# Tuning an antibody Fv against an acidic site on an addiction module component

The problem at this site was how to cover a surface rich in carboxylates but interrupted by small hydrophobic patches. Burying a carboxylate costs hydration, which a binder generally has to repay with a hydrogen bond or an opposite charge. The target was an addiction module component from Hyphomicrobiales, possibly just one domain of it. All structures here were computer models, and their effects on binding were predicted rather than measured.

Target sequence: MAKLSAAELEEAKLDPSTVFDRPQDVLSADGLSEADKRAILKRWEMDADALLRAGDEGMDEDAASGELVRAVRSALDKLDSK

Starting Fv: VH: QVQLVQSGAEVKKPGESVKVSCKASGYNFLLLQIHWVRQAPGQGLEWMGWIPALYDETQYNEKFKGRVTITADKSTSTAYMELSSLRSEDTAVYYCARKKRLGLYWGQGTTVTVSS VL: DIQMTQSPSSLSASVGDRVTITCKASQNIDDALAWYQQKPGKAPKLLISSASSLQSGVPSRFSGSGSGTDFTLTISSLQPEDFATYFCQQSKTTPFTFGQGTKVEIK

Computed backbone of the complex, before any changes:
Amino acid sequence: MAKLSAAELEEAKLDPSTVFDRPQDVLSADGLSEADKRAILKRWEMDADALLRAGDEGMDEDAASGELVRAVRSALDKLDSK
Amino acid sequence: QVQLVQSGAEVKKPGESVKVSCKASGYNFLLLQIHWVRQAPGQGLEWMGWIPALYDETQYNEKFKGRVTITADKSTSTAYMELSSLRSEDTAVYYCARKKRLGLYWGQGTTVTVSS
Amino acid sequence: DIQMTQSPSSLSASVGDRVTITCKASQNIDDALAWYQQKPGKAPKLLISSASSLQSGVPSRFSGSGSGTDFTLTISSLQPEDFATYFCQQSKTTPFTFGQGTKVEIK
Repeated sequence: MAKLSAAELEEAKLDPSTVFDRPQDVLSADGLSEADKRAILKRWEMDADALLRAGDEGMDEDAASGELVRAVRSALDKLDSK
Repeated sequence: QVQLVQSGAEVKKPGESVKVSCKASGYNFLLLQIHWVRQAPGQGLEWMGWIPALYDETQYNEKFKGRVTITADKSTSTAYMELSSLRSEDTAVYYCARKKRLGLYWGQGTTVTVSS
Repeated sequence: DIQMTQSPSSLSASVGDRVTITCKASQNIDDALAWYQQKPGKAPKLLISSASSLQSGVPSRFSGSGSGTDFTLTISSLQPEDFATYFCQQSKTTPFTFGQGTKVEIK
């Protein structure tokens, strides 16, 4: 993962999915502090939870949202066990 | 892979309103940022506003405050931009665009002509 | 609002020429700068994001550089299909303003 610029870091904290493809890519991003990685992943967790609530009406959307939540929480767990 | 398809051309009179649609496919609509940009004939590009479909926290360019309304319909994966109190200087091509990695990926544009 | 000023407003060049377009921001935008190509009757196409990140499918003759307030788009060897208007856009602070554009004509 290429080093994030100041602008990319700010965007990632506000909307992680516009900067990173997968939650695990946050862990491998160069030049990010653990605090920055945690902030990004916590925002992503919030987005994924909100998506689950908004997607109650579709099974495919619910399944994809559940996979995202699990991926984010797995990345957070890995960050905490370092 | 995200595709944005906009509604067709519109001809309007001054004082009327126009509502342009932007249907997204190829990604979860609620995770998209949809931006609206216009371009008057022979002119540059003007950013009008955006909507983060998930949180419904729309932001507008102050130039258009009070005249522009940006909305999203998650059930149809469609964003809308409505511009009211149209004037001849609102004649332009109106684009929706999806933001990814600090760049915009554009729909095909919708021509709106305002003439008396 | 952050003003984005492009130079030049237009230029004519021959196939094979090196073309340089500059974009100046009225205040620091870090590297939150994108370059777009627009051909007549078409929507803009993203070439470069984050000042220097070349988009997938964009020819390597395009490159971007700069940070802060001064940015450059370079076409190392102009091709006939590069006839277009080029715009920069900052995405640091709303409204996300564009430069006025640079029209590149092929001789």

Numbering runs sequentially along each chain, without an antibody scheme. Each variant was compared with the parent, meaning the best design up to that point.

## Heavy-chain Tyr55 to Glu

In terms of predicted binding, Tyr55 to Glu was a step backward. The CDR-H2 tyrosine had hydrogen-bonded to target Asp47 and lain against it and Ala50. The variant could not be placed reliably, so repulsion between the glutamate and Asp47 was only a plausible explanation.

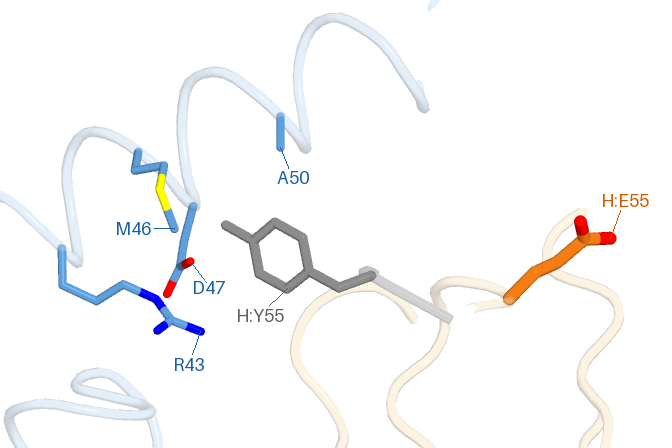
Heavy-chain Tyr55 to Glu, overlaid on the parent's pose near target Asp47 and Ala50, with the old side chain gray, the new one orange and target residues blue. These views use one predicted model apiece and draw its polar contacts as dashes; the text follows the consensus of the predictions, so the two can differ.

## Heavy-chain Arg101 to Leu and Leu102 to Val, light-chain Asp30 to Asn

These replacements were a probable wash in the model. In CDR-H3, Arg101 had formed a salt bridge with target Asp21 and hydrogen bonds to the backbone of Thr18 and Val19, whereas leucine only rested on Thr18. Valine at 102 kept little of leucine's contact with target Ala7, Glu8 and Glu11. Light-chain Asn30 newly reached target Ala6, and heavy-chain Tyr55 bonded to the target's Met46 backbone, perhaps offsetting the losses.

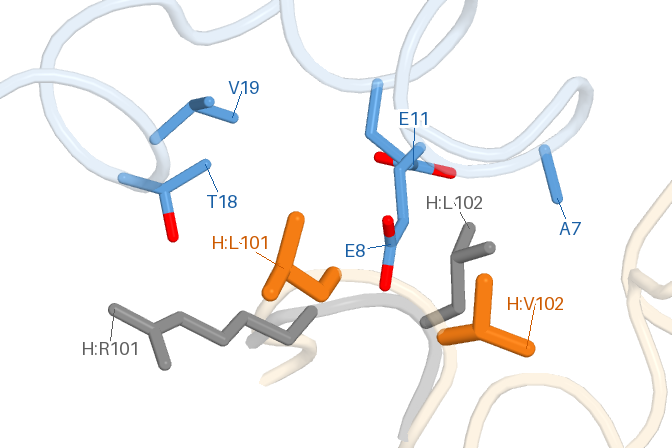
Heavy-chain Arg101 to Leu and Leu102 to Val near target Ala7, Glu8, Glu11, Thr18 and Val19, with the parent overlaid on the new pose.

## Heavy-chain Pro52 to Arg

With Pro52 to Arg in place, the binder was predicted to bind better, and this variant became the parent. The CDR-H2 proline had made no lasting contact, while arginine formed salt bridges with target Asp15 and Asp47. Pairing with those acids apparently outweighed the nearby positive charge of target Arg43.

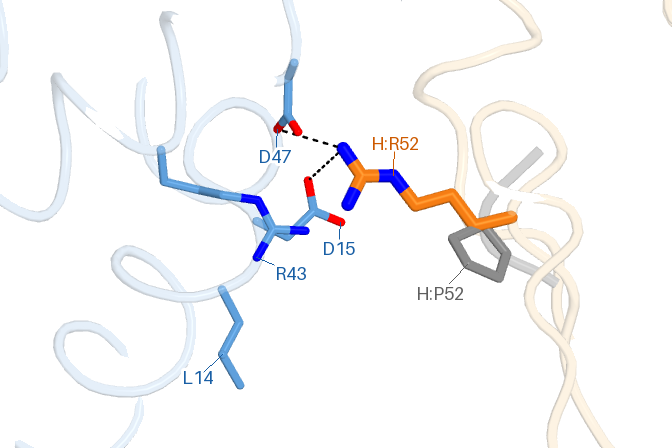
Heavy-chain Pro52 to Arg with target Leu14, Asp15, Arg43 and Asp47.

## Heavy-chain Arg101 to Lys

The Arg101 to Lys variant was a comparable predicted binder to the parent, which was retained. In this parent, the arginine's salt bridge was with target Glu8. Lysine lost it but kept the backbone hydrogen bond to target Thr18 and the contact with Val19, suggesting that the bridge was dispensable.

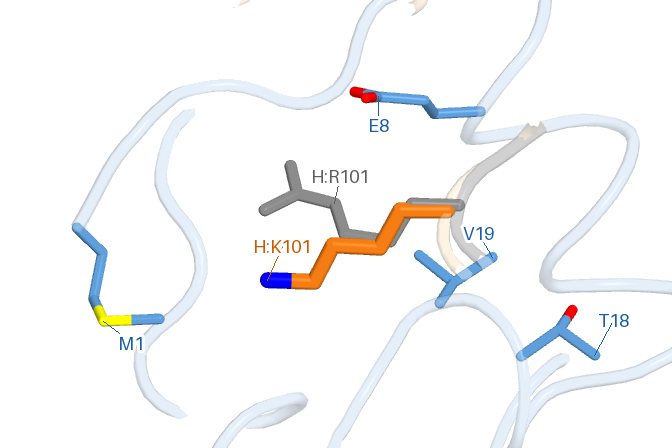
Heavy-chain Arg101 to Lys with target Glu8, Thr18 and Val19.

## Heavy-chain Arg52 to Gln, Tyr55 to Arg and Leu102 to Tyr

For predicted binding, this combination was a large step backward. Gln52 gave up the salt bridges and only grazed target Asp15. Arg55 paired with target Asp47, but lost the Ala50 contact and pressed against positively charged Arg43. Tyr102 bonded to the target's Glu8 backbone but left Glu11. Moving the positive charge along CDR-H2 may have been a poor trade, though no single replacement could be blamed.

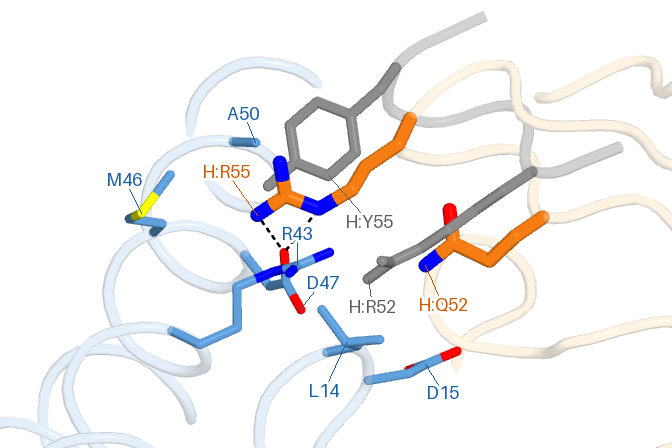
Heavy-chain Tyr55 to Arg and Arg52 to Gln with target Asp15, Arg43, Asp47 and Ala50.

## Heavy-chain Arg52 to Trp

Arg52 to Trp was a probable impairment in the model. The indole lay against target Asp15 and Arg43, but the salt bridges were gone. Bulk evidently did not substitute for charge.

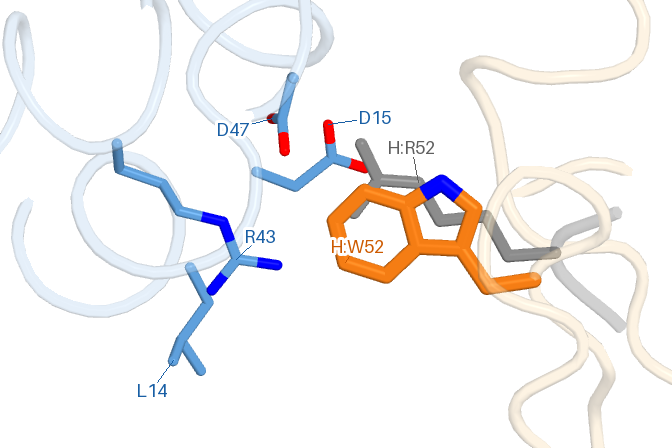
Heavy-chain Arg52 to Trp with target Asp15, Arg43 and Asp47.

## Heavy-chain Asn28 to Trp, Arg52 to Asn and Lys100 to Arg

With these replacements, the binder was expected to bind about as well as the parent, which stayed. Asn52 lost the salt bridges. Arg100 kept lysine's pairing with target Asp21 but not its bond to the Ser17 backbone. In CDR-H1, Trp28 extended asparagine's contact with target Leu51 to Ala64 and Leu68, and this broader hydrophobic coverage may have compensated.

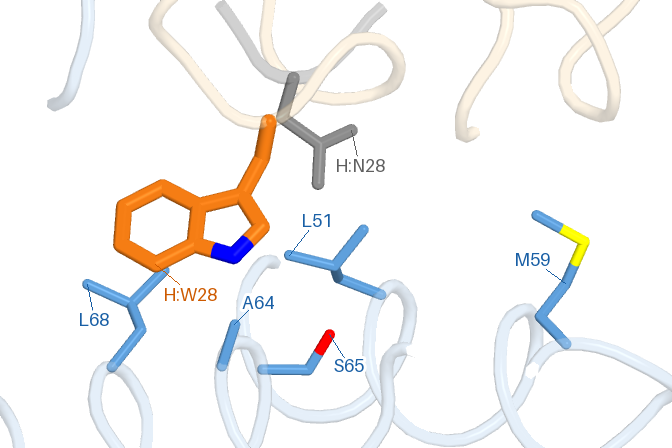
Heavy-chain Asn28 to Trp with target Leu51, Ala64 and Leu68.

## Light-chain Lys92 to Arg

The Lys92 to Arg variant was predicted to match the parent and was not kept. This CDR-L3 lysine had paired with target Glu10 in the starting design, but here neither it nor arginine held a persistent contact.

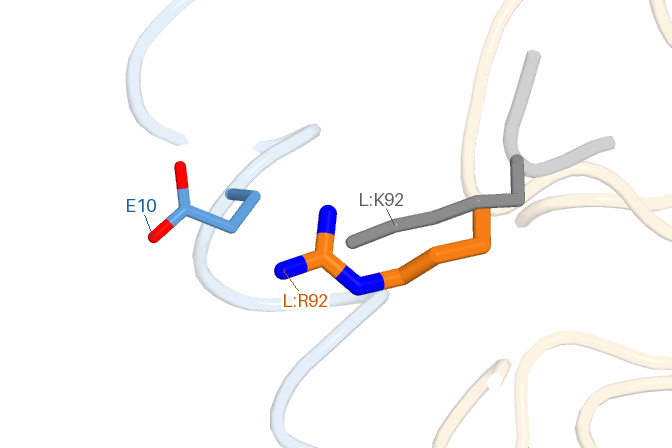
Light-chain Lys92 to Arg near target Glu10.

## Heavy-chain Arg101 to Glu

In modelled binding, Arg101 to Glu was a setback. The backbone hydrogen bond to target Thr18 survived, but the Glu8 salt bridge and Val19 contact did not. Since lysine had been tolerated, as had leucine in a combination, the likely problem was negative charge facing an acidic surface.

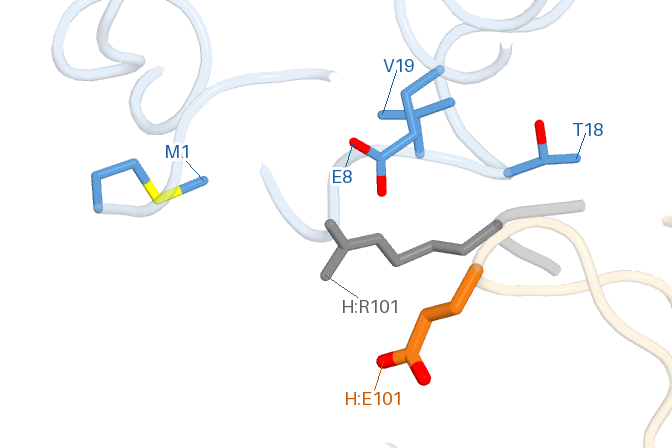
Heavy-chain Arg101 to Glu with target Glu8, Thr18 and Val19.

## Heavy-chain Arg52 to Asn and Arg101 to Asp, light-chain Asp31 to Met

This set was modelled as a severe impairment. Asn52 again lost the salt bridges, and Asp101 kept only the backbone bond to target Thr18. Light-chain Met31 gave up hydrogen bonds to target Ser5 and the backbone of Ala6 and Ala7. Removing both arginines while moving an acid into CDR-H3 probably suited this surface badly, although the effects were not separated.

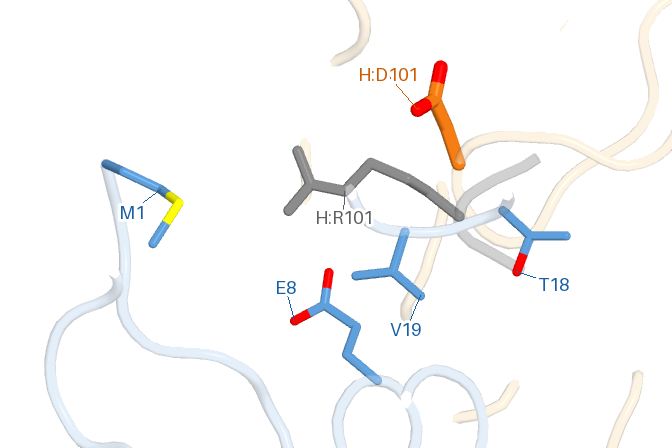
Heavy-chain Arg101 to Asp with target Glu8, Thr18 and Val19.

## Heavy-chain Arg52 to Val

With Arg52 to Val, the binder was predicted to bind much worse. Valine did not engage the target, and heavy-chain Leu54 lost contact with target Asp47. Short and nonpolar, valine offered neither arginine's charge nor tryptophan's surface contact, which may explain the larger drop.

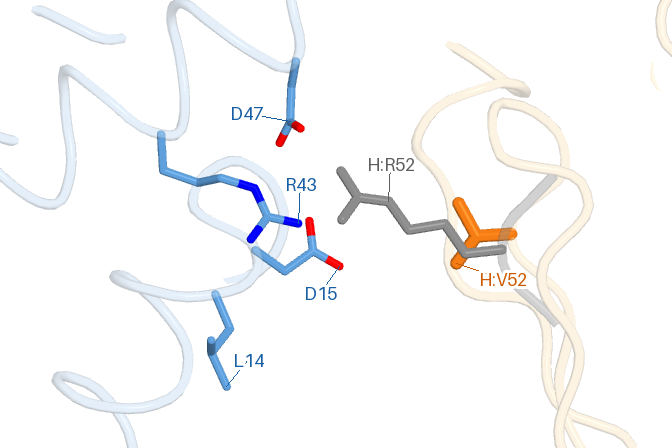
Heavy-chain Arg52 to Val with target Asp15, Arg43 and Asp47.

## Heavy-chain Asn28 to His, Leu54 to Val and Lys99 to Pro

This variant was a stronger predicted binder and became the parent. Like tryptophan earlier, His28 reached beyond target Leu51 to Ala64 and Leu68. Val54 kept target Ala50 but left Asp47, which heavy-chain Leu31 now touched. Pro99 surrendered a salt bridge with target Glu11 and only brushed Thr18. The ring at 28 was an appealing explanation, but the gain belonged to the whole set.

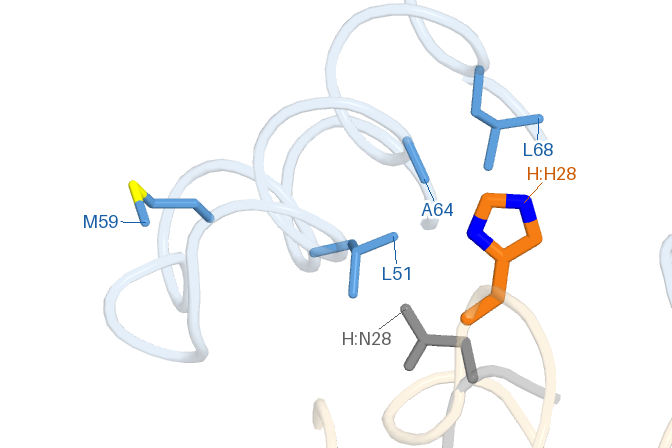
Heavy-chain Asn28 to His with target Leu51, Ala64 and Leu68.

## Light-chain Gln55 to Glu

In terms of predicted binding, Gln55 to Glu lost ground. Neither side chain at this CDR-L2 position contacted the target, so direct contacts did not explain it. Longer-range repulsion was possible, and heavy-chain Lys100 also lost its bond to the target's Ser17 backbone.

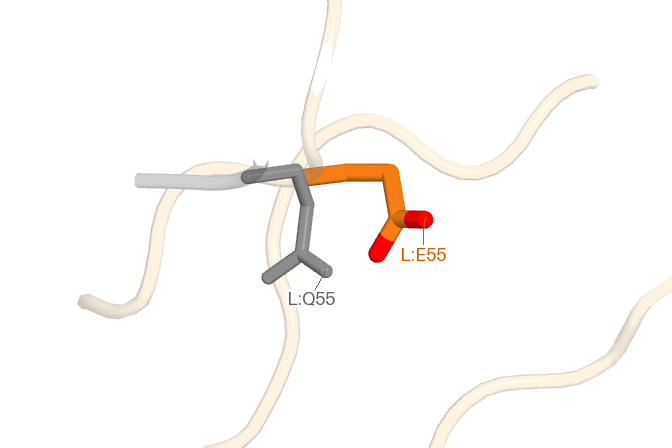
Light-chain Gln55 to Glu, with no target residue near enough to show.

## Heavy-chain Asp56 to Gly

Asp56 to Gly was a probable wash in the model and was not adopted. Neither residue at this CDR-H2 position engaged the target, so removing an acid did not automatically help.

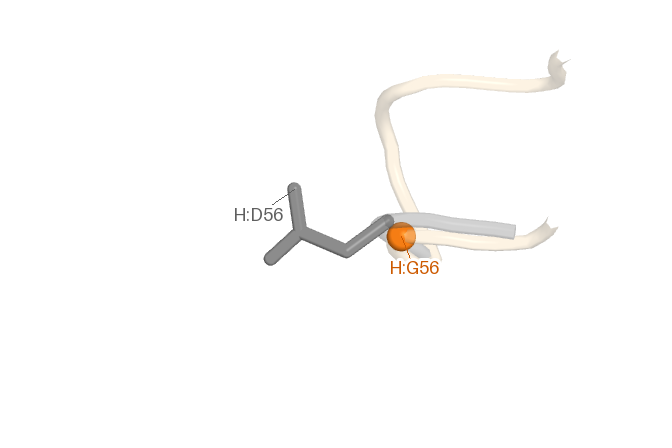
Heavy-chain Asp56 to Gly, with no target residue in view.

## Heavy-chain Gln33 to Glu, Tyr55 to Arg and Lys100 to Arg

With these in place, the binder was expected to bind far worse. Glu33 lost glutamine's hydrogen bonds to target Glu11 and Asp15, as might be expected when a donor becomes an acid. Arg55 left target Asp47 and Ala50 for Met59. Arg100 kept the target Asp21 salt bridge but lost Thr18 and the backbone bonds to Ser17 and Phe20. The whole pose moved and heavy-chain Arg52 separated from target Asp47, which obscured individual contributions.

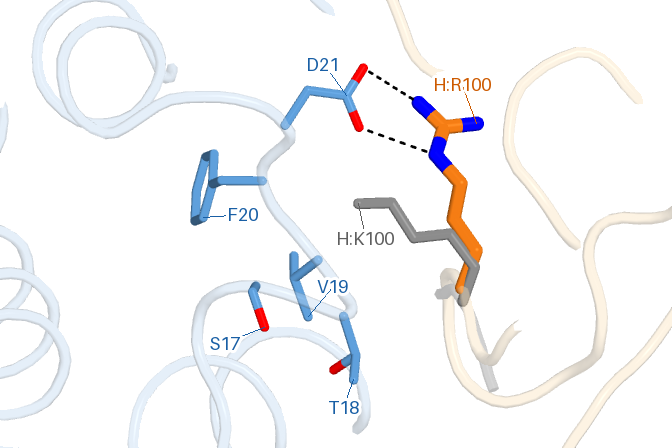
Heavy-chain Lys100 to Arg with target Ser17, Thr18, Phe20 and Asp21.

## Heavy-chain Leu104 to Phe

The Leu104 to Phe variant was predicted to bind more strongly and became the parent. Neither side chain made lasting contact with the target, leaving the gain unexplained. The ring might have helped support CDR-H3.

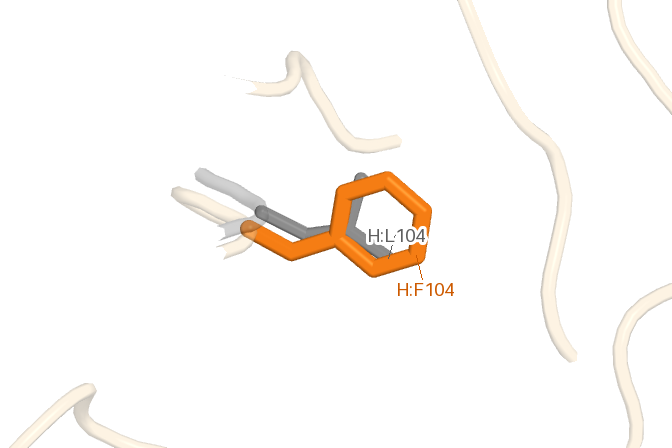
Heavy-chain Leu104 to Phe, with no target residue close enough to draw.

## Light-chain Asp31 to Leu

For predicted binding, Asp31 to Leu was neither a gain nor a loss, and the parent stood. This CDR-L1 position exchanged a hydrogen bond to target Ser5 for nonpolar contact with the same residue, suggesting that the bond was replaceable.

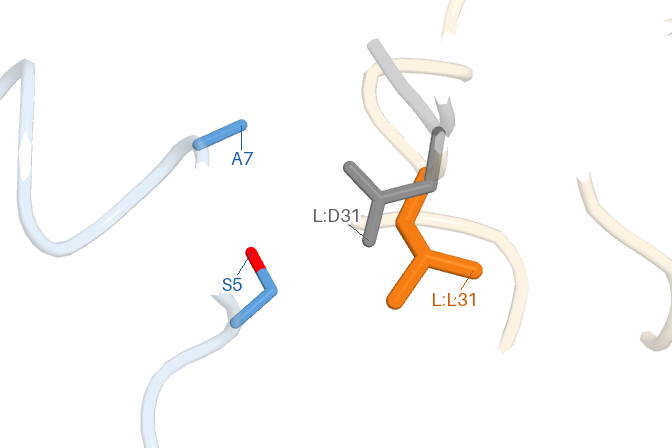
Light-chain Asp31 to Leu with target Ser5 and Ala7.

## Heavy-chain Leu30 to Asn and Val54 to Leu, light-chain Asp31 to Glu

Together these were a probable impairment in the model. Heavy-chain Asn30 still met target Leu51, but with a polar amide, while Leu54 added Leu51 to its Ala50 contact. Light-chain Glu31 lost the hydrogen bond to target Ser5. Poorer hydrophobic matching at 30 was one possible cause, but was not tested alone.

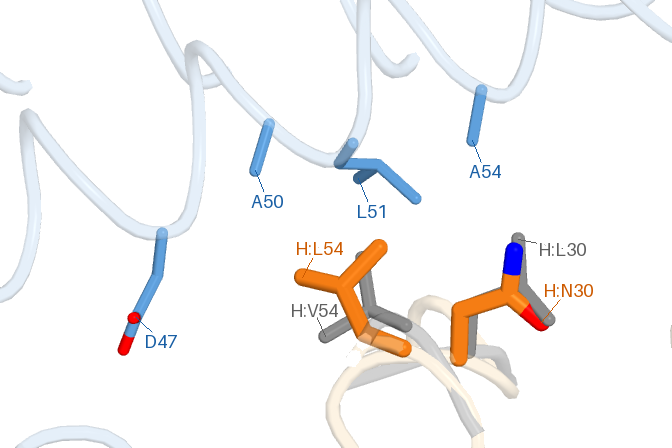
Heavy-chain Val54 to Leu and Leu30 to Asn with target Asp47, Ala50, Leu51 and Ala54.

## What the predictions favored at this site

The best design carried heavy-chain Asn28 to His, Pro52 to Arg, Leu54 to Val, Lys99 to Pro and Leu104 to Phe. Its interface was modelled with confidence, and its predicted binding was far better than at the start.

Final Fv: VH: QVQLVQSGAEVKKPGESVKVSCKASGYHFLLLQIHWVRQAPGQGLEWMGWIRAVYDETQYNEKFKGRVTITADKSTSTAYMELSSLRSEDTAVYYCARPKRLGFYWGQGTTVTVSS VL: DIQMTQSPSSLSASVGDRVTITCKASQNIDDALAWYQQKPGKAPKLLISSASSLQSGVPSRFSGSGSGTDFTLTISSLQPEDFATYFCQQSKTTPFTFGQGTKVEIK

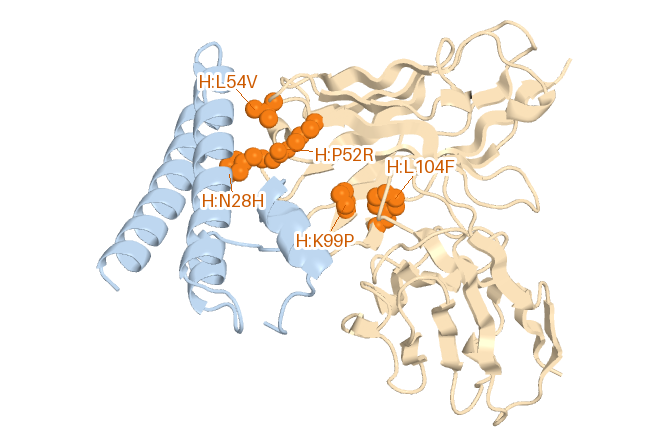
The final complex, with the target pale blue, the binder pale orange and side chains that differ from the start as orange spheres.

The clearest predicted preference was for arginine at heavy-chain 52, reaching target Asp15 and Asp47. Around it, the favored design kept hydrogen-bond donors on the heavy chain, with Gln33 facing target Asp15 and Tyr55 facing Asp47. In CDR-H3, Lys100 paired with target Asp21, position 101 accepted arginine or lysine alongside the target's Thr18 backbone, and Leu102 lay against target Ala7, Glu8 and Glu11.

The hydrophobic patch around target Ala50, Leu51 and Ala64 appeared to suit a ring at heavy-chain 28 and aliphatic side chains at 30, 31 and 54, though the changes there came only in combinations. Phenylalanine at heavy-chain 104 was favored without direct contact, and the light-chain contacts looked more peripheral.

The predictions argued against acids at heavy-chain 55 and 101, at light-chain 55 and, less certainly, at heavy-chain 33. Extra positive charge was no general remedy, since both combinations containing heavy-chain Arg55 fared badly. The models favored positive charge where it could reach the target's carboxylates, with nonpolar coverage of the neighboring patch.